# A helical minibinder against a Bacillus IDEAL domain

The starting design was a 91-residue helical minibinder that rested its first two helices against the IDEAL domain-containing protein of *Bacillus nakamurai*. Every structure and effect described here came from a computed prediction of the interface, and none was measured.

Target sequence, possibly one domain of the full protein: MELERSKLLKNQVQIVINLIQDRKRNNEHSFYDTLLNRLYKIYELLKEERLRNENINGAMRAYLDTNLVKSYSDPLVIELDKLEMLLK

Starting binder: SEYIEMLEDVMDEIMEAAEEIKNGEKDPQELRFELFRLDGRIDFFKEMVEAAKDLDEIDRKKIIKMLEDFKKEIDELKEKVVEMIEEERNQ

In silico complex, binder last:
């Protein structure tokens, strides 16, 4: 894995984690727990330089299916889509 | 209600993918990617339902069963798209 891609991935994972944690403080939902569990695993693998095929394919669409989304300009929609594409 | 809407949206997308395959209007590589994303979306849905505290066990099992059936349909569609890709490569 290239060092620059690893840095981009770590940064984007952190952005998404921060957004979810911020929202979770006021609104519990199992989607947040599901996504965080996967993101924590991906982040640990990135730190160990062991990330291989782990992804979040379909996460942005799954988020849109929940009642948590008020608009497509939601920052979490945008940042999830970016991360999903980077991990593709 | 939220879960019913999610199930309907997934079912609608499966039906749309099936129609796109039947009509042959889309690039098979694009169709393959769409099915891959739809499969991943169902996995997130299953995990969310498994962790949901607002569902009783009867409803949880019914929803998981429906999602597993959807994955079987997606697998069948994936096979058709693979055949389309192989046919294009042999021409």
């Amino acid at each position: 894995m290239e060092l620059e891609r690893s840095k981009l991935l770590k940064n984007q994972v952190q952005i998404v984690i921060n957004l979810i944690q911020d929202r979770k403080r006021n609104n519990e939902h199992s989607f947040y727990d599901t996504l965080l569990n996967r993101l924590y695993k991906i982040y640990e693998l990135l730190k160990e330089e062991r990330l291989r095929n782990e992804n979040i394919n379909g996460a942005m669409r799954a988020y849109l299916d929940t009642n948590l989304v008020k608009s497509y300009s939601d920052p979490l929609v945008i940042e999830l889509d970016k991360l999903e594409m980077l991990l593709k | 209600s939220e879960y019913i809407e999610m199930l309907e949206d997934v079912m609608d997308e499966i039906m749309e993918a099936a129609e796109e395959i039947k009509n042959g209007e889309k690039d098979p590589q694009e169709l393959r990617f769409e099915l891959f994303r739809l499969d991943g979306r169902i996995d997130f849905f299953k995990e969310m339902v498994e962790a949901a505290k607002d569902l009783d066990e009867i409803d949880r099992k019914k929803i998981i069963k429906m999602l597993e059936d959807f994955k079987k349909e997606i697998d069948e569609l994936k096979e058709k798209v693979v055949e389309m890709i192989e046919e294009e490569r042999n021409q």

Binder helix 2 supplied most of the interface. Its F44 lay in a patch formed by target T34, L35, R38, I56, G58, A59 and A62, while its M48 leaned against target H29, S30 and F31. Salt bridges joined binder R41 to target D65 and binder E47 to target R38. From helix 1, binder E2 reached target H29 and N67, binder M6 and D9 sat beside target D65, and binder E13 paired with target R61.

## Helix 2 and the surface around target R38

The first variant, E2->D + E47->N, made predicted binding much weaker. Binder E2 had hydrogen bonded to target H29 and the N67 backbone, and binder E47 had rested on target T34 while pairing with R38. Aspartate shortens the first side chain, and asparagine shortens and neutralizes the second. Either could have mattered, but the binder could not be placed reliably enough to tell.

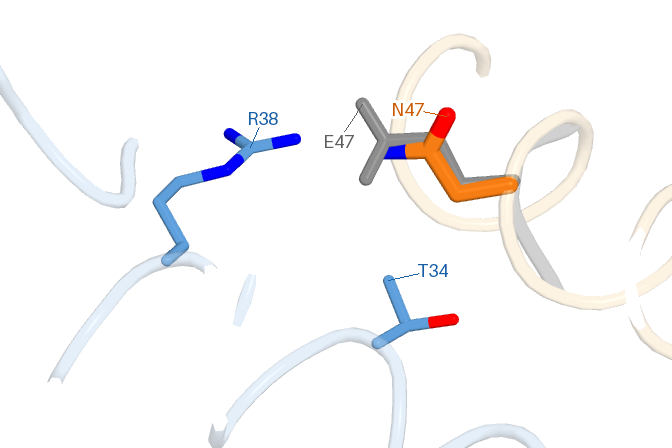
Binder E47->N near target T34 and R38, overlaid on the earlier pose, with the old side chain gray, the new one orange and target residues blue. Here and below, any dashes link polar atoms that lie close in one sampled model; only those that persist from model to model count as bonds in the text.

G40->L + E47->W was strongly disfavored by the calculation. Binder G40 had only grazed target N57 and G58, and leucine may have needed more room than was there. Tryptophan put a large neutral ring where an acid had met target R38. No dependable arrangement emerged to separate these possibilities.

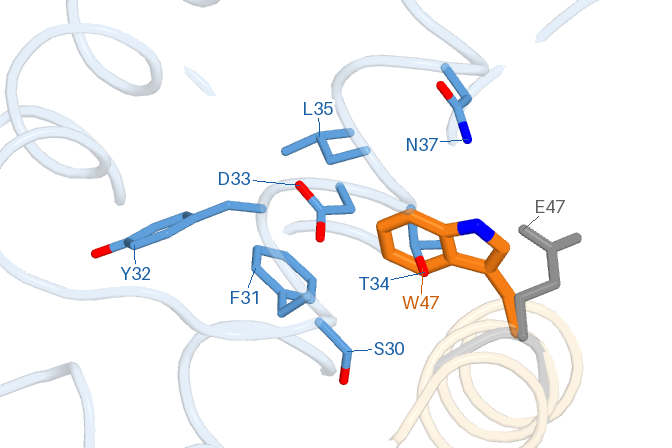
Binder E47->W overlaid on the earlier pose, beside target S30, F31, D33 and T34.

With F36->Y + F44->Y + E47->D, predicted binding was far weaker, and the binder's position became uncertain. The tyrosines added hydroxyls to rings that had lain against target N57 and the patch around target A59, respectively, and burying a hydroxyl without a partner is costly. Aspartate kept the charge at binder position 47 but may have fallen short of target R38.

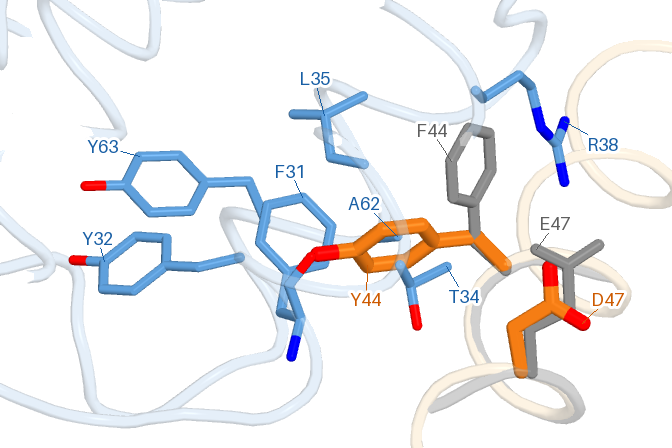
Binder F44->Y + E47->D overlaid on the earlier pose, among target F31, T34, L35, R38 and A62.

The calculation disfavored M6->A + F44->P + A52->F. Binder M6 had touched target D65, and A52, in a binder loop, had skimmed target S30. Proline is a plausible culprit, because it removes the F44 ring and tends to disrupt helices, but there was no trustworthy pose and none of these replacements was tried alone.

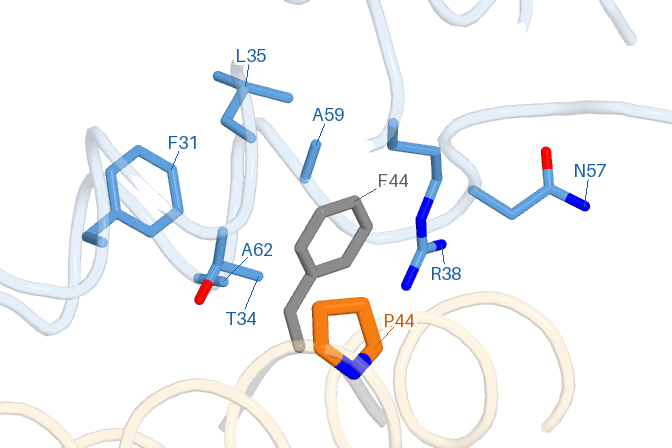
Binder F44->P overlaid on the earlier pose, facing target F31, T34, R38, A59 and A62.

E47->K on its own gave weaker predicted binding. It exchanged the acid paired with target R38 for a positive charge, and the complex no longer had a well-defined geometry. The likely explanation is that an attraction to the arginine became a repulsion.

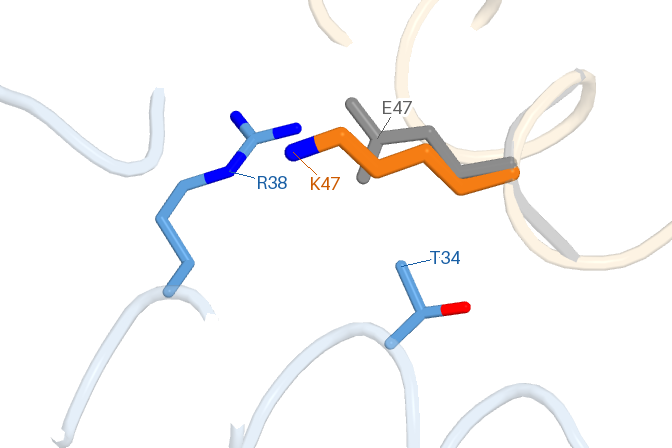
Binder E47->K overlaid on the earlier pose, next to target T34 and R38.

## Around target D65 and S30

D9->N, in helix 1, made predicted binding stronger. Binder D9 had held a negative charge close to target D65. Asparagine is nearly the same size but neutral, and its amide formed a hydrogen bond with that aspartate, apparently turning a repulsion into an attraction. Binder E2 also gained contact with target T66. This became the best design so far, and N9 was carried forward.

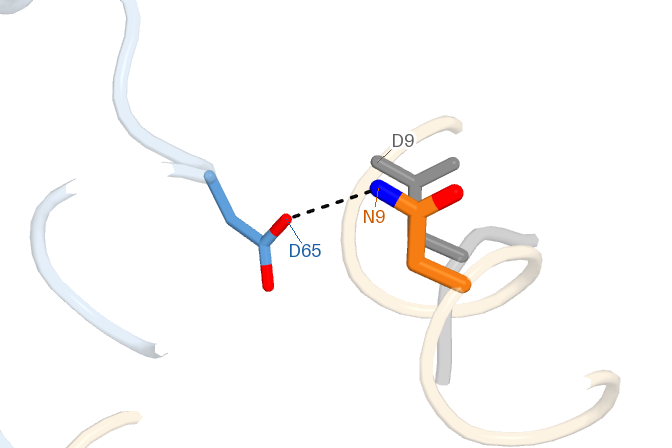
Binder D9->N beside target D65.

Against that design, R41->K + M48->R was heavily disfavored by the calculation. Binder R41 had lain along target G58, R61 and A62 while bridging to D65, and lysine keeps the charge without arginine's broad, flat end. At binder position 48, a charge replaced the nonpolar methionine that had rested against target H29, S30 and F31. With no reliable placement, both explanations remain inferences.

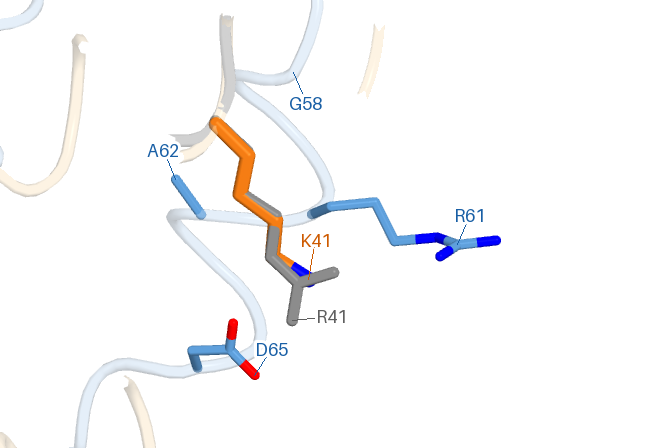
Binder R41->K overlaid on the earlier pose, with target G58, R61, A62 and D65.

A52->S left predicted binding essentially unchanged. The loop alanine had only brushed target S30, and serine found no lasting partner. Binder M48 also lost its contact with target H29, at no evident cost. The replacement was not kept.

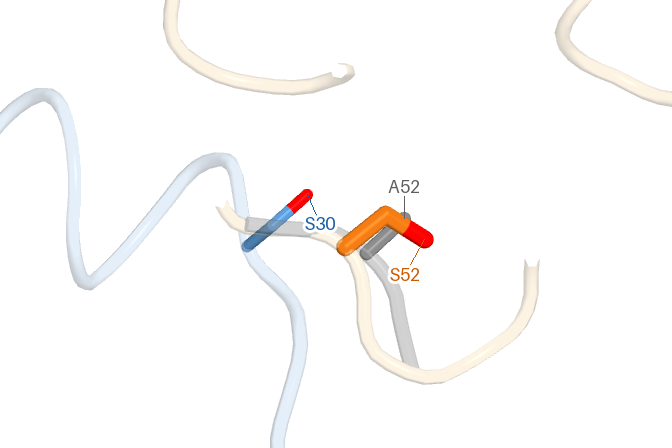
Binder A52->S near target S30.

## The central patch and its rim

Predicted binding weakened with R37->H + F44->L. Binder R37 had formed a salt bridge with target E84, though it also sat near the positive target R61; histidine made a hydrogen bond to E84 instead. Leucine retained only target R38 and A59 from the patch F44 had covered. Either loss may have outweighed the contacts gained between binder E2 and target N67 and between binder N9 and target D65.

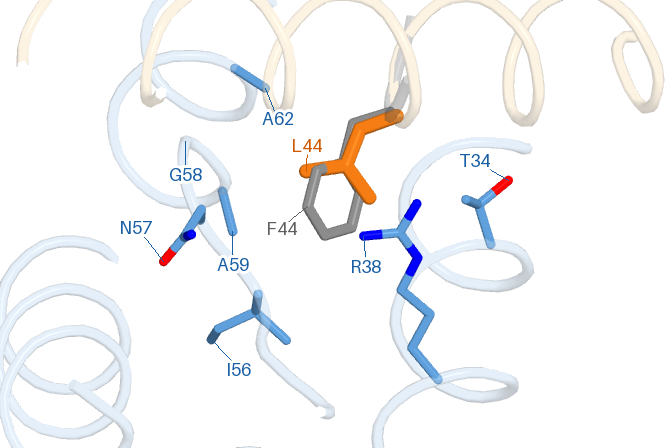
Binder F44->L among target T34, R38, I56, G58, A59 and A62.

The variant F33->W + F44->I was favored by the calculation, and both replacements were carried forward. Binder F33 had rested on target K88, and the larger tryptophan reached target N57 as well. Isoleucine covered less of the central patch than phenylalanine, but held on to target A59 and A62 and added F31. The wider ring, the branched hydrocarbon's fit against those nonpolar residues, or both could account for the gain.

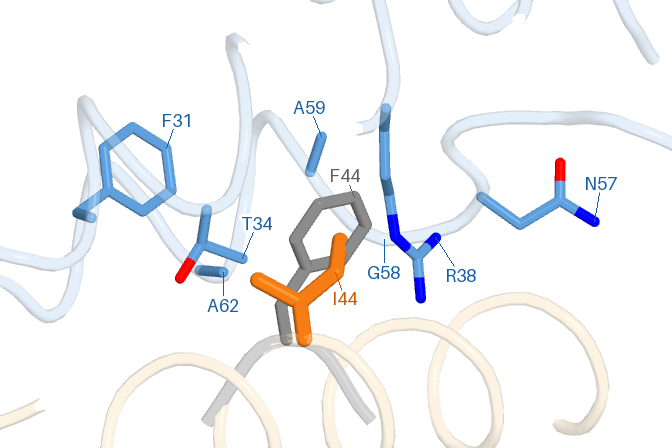
Binder F44->I facing target F31, T34, R38, A59 and A62.

F45->L + E47->F produced much weaker predicted binding. Binder F45 had lain against target A62 and D65, and leucine offered less surface there. Phenylalanine at position 47 could not form the salt bridge to target R38. That loss fits the earlier replacements of E47, although the new complex was too uncertain to inspect.

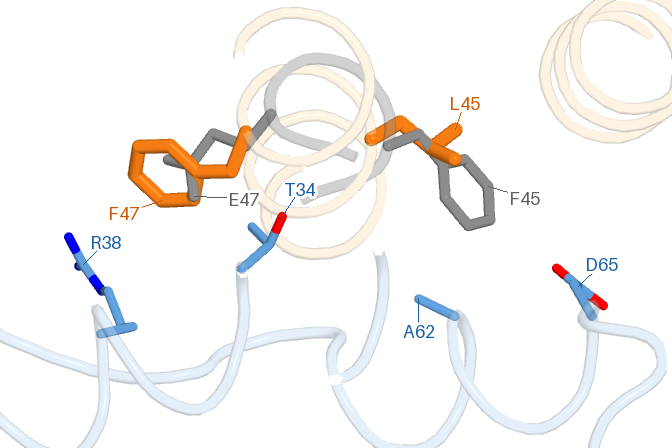
Binder F45->L + E47->F with target T34, R38, A62 and D65.

Predicted binding grew stronger with A51->I + E76->K + E79->A. At the end of helix 2, binder A51 had scarcely reached target S30, whereas isoleucine settled against S30 and D33. Binder M6 also picked up contact with target D65. Positions 76 and 79, in binder helix 3, had no persistent target contact before or after. Extra packing is the visible explanation, though the binder's reduced negative charge may have contributed. All three replacements entered the best design so far.

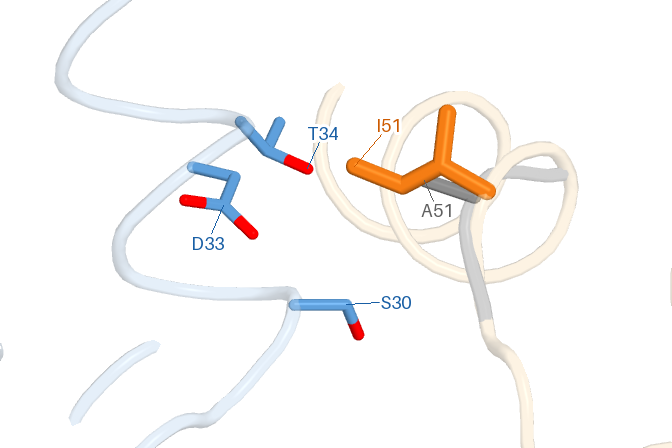
Binder A51->I beside target S30, D33 and T34.

The calculation strongly disfavored E2->Y + R41->N + I44->Q and gave it no dependable pose. Tyrosine replaced the glutamate that had hydrogen bonded to target H29 and the N67 backbone. Asparagine removed the charge paired with target D65, and glutamine brought a polar amide to the site facing target F31 and A59. Each could plausibly have hurt.

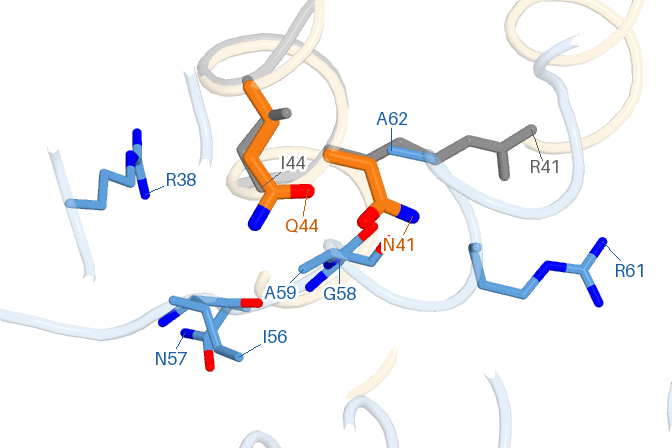
Binder R41->N + I44->Q overlaid on the earlier pose, near target R38, G58, A59, R61 and A62.

## Along target N57, A62 and the C-terminal end

F36->E + I74->A strengthened predicted binding and became the best design so far. Binder position 36 only grazed target N57, as either phenylalanine or glutamate, and position 74 in helix 3 had no regular target partner. Elsewhere, binder W33 gained contact with target M85, while binder M6 lost target D65. These contacts do not clearly explain the improvement.

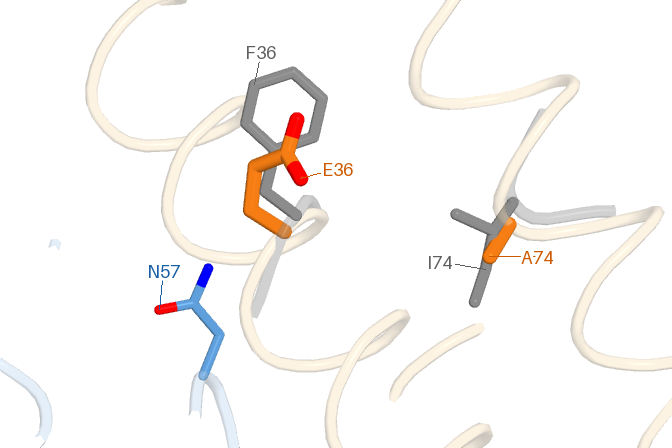
Binder F36->E + I74->A, shown with target N57.

For R37->Y + E47->Q, predicted binding was much weaker. By now binder R37 only skirted target N57, G58 and E84. Tyrosine lay against target K88 and hydrogen bonded to it, but binder W33 lost its packing with target N57 and M85. Glutamine reduced the salt bridge with target R38 to a hydrogen bond. The tyrosine's new contacts apparently could not make up for these losses.

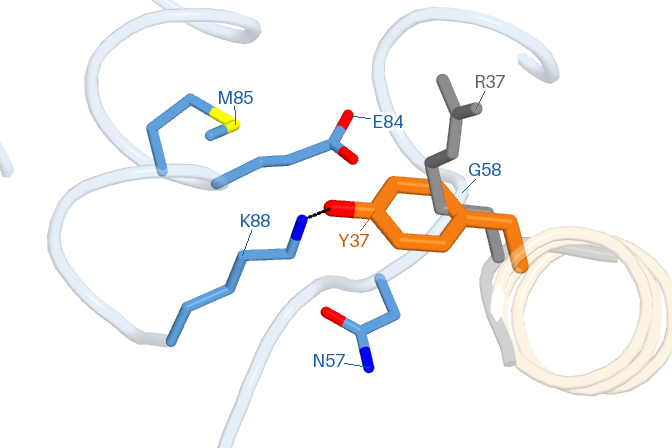
Binder R37->Y among target N57, G58, E84, M85 and K88.

F45->I made no appreciable difference to predicted binding. Isoleucine hardly reached target A62 and D65, where the ring had packed. However, binder M6 gained contact with target D65 and T66, and binder I44 with target R38, which may have compensated. The best design so far retained F45.

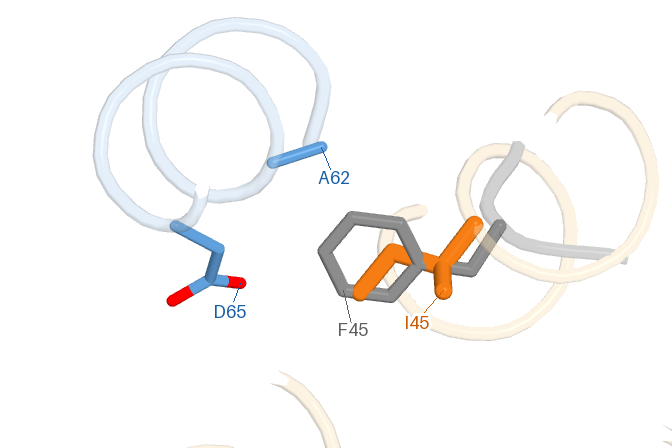
Binder F45->I next to target A62 and D65.

R37->K + D54->S was sharply disfavored by the calculation. The binder adopted a different pose, with lysine against target M60 and D81 in place of arginine's light contact with target N57, G58 and E84. Binder loop position 54 made no sustained contact in either form. Why the binder moved is unclear, but keeping a positive charge at position 37 did not guarantee the same arrangement.

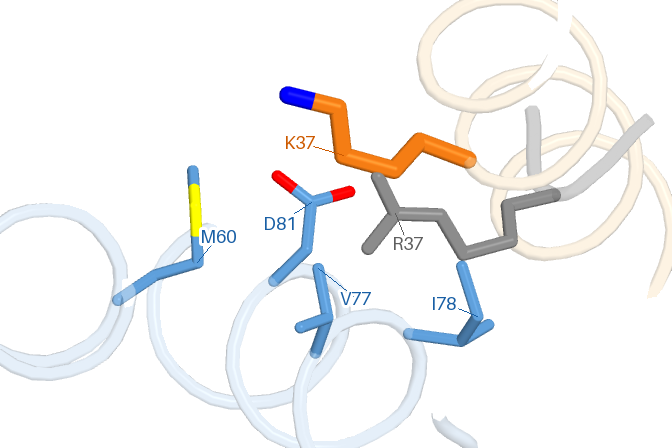
Binder R37->K near target M60, V77, I78 and D81, with the old binder overlaid on the new pose.

G40->P + R41->Y led to far weaker predicted binding. Proline pressed against target N57, though it may have strained helix 2. Tyrosine lay on target R61, A62 and D65, offering D65 a hydrogen bond instead of a salt bridge. Binder N9 lost its own hydrogen bond to that aspartate, and binder W33 lost target N57. New contacts elsewhere, including a hydrogen bond from binder Y3 to target S30, evidently did not compensate.

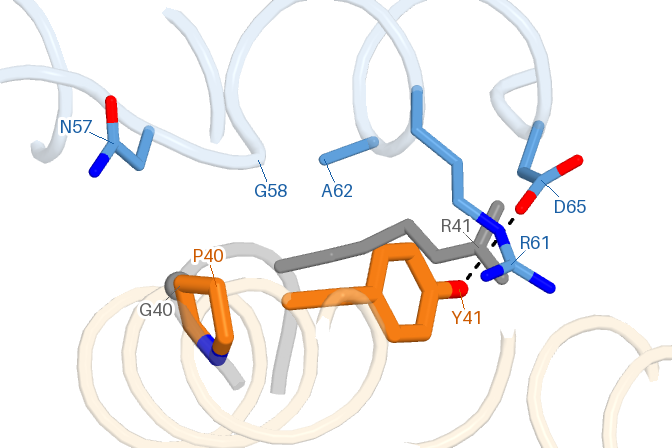
Binder G40->P + R41->Y with target N57, G58, R61, A62 and D65.

## The interface as a whole

The best design overall was the one produced by F36->E + I74->A, which also carried D9->N, F33->W, F44->I, A51->I, E76->K and E79->A. Its predicted binding was much stronger than that of the starting design, and its interface was modelled with confidence.

Final binder: SEYIEMLENVMDEIMEAAEEIKNGEKDPQELRWELERLDGRIDIFKEMVEIAKDLDEIDRKKIIKMLEDFKKEADKLKAKVVEMIEEERNQ

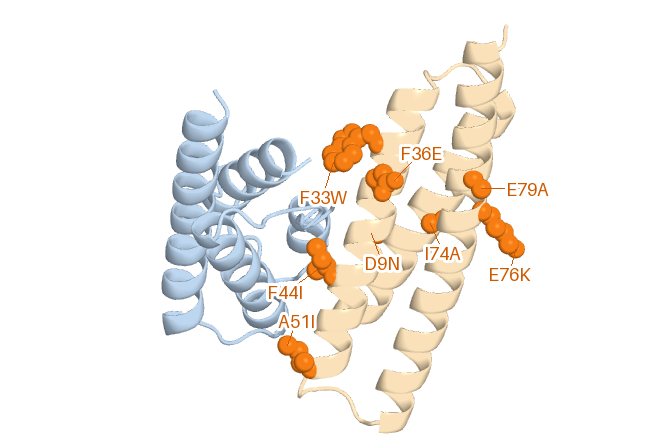
The whole final complex, with the target pale blue, the binder pale orange and side chains that differ from the start shown as orange spheres.

Against this target, the predictions favored a helix with a nonpolar center and complementary charges on either side. Binder I44 met target F31 and A59, binder M48 met target S30 and F31, and binder F45 covered target A62 and D65, although isoleucine served about equally well at 45. The flanking salt bridges ran from binder E47 to target R38 and from binder R41 to target D65. Every variant that altered either binder residue was disfavored, though only E47 was replaced alone.

In helix 1, the clearest preference was for a neutral hydrogen bond donor at position 9, facing target D65, while E2 kept its hydrogen bonds to target H29 and the N67 backbone. At the rim, favored variants carried larger hydrophobic side chains: binder W33 against target N57, M85 and K88, and binder I51 against target S30 and D33. Both arrived with other replacements, so their individual contributions are uncertain.

The predictions argued most directly against placing like charges opposite target R38 or D65. On the less direct evidence of combined replacements, they also favored retaining binder R37 and G40, keeping polar groups out of position 44, and avoiding proline in helix 2.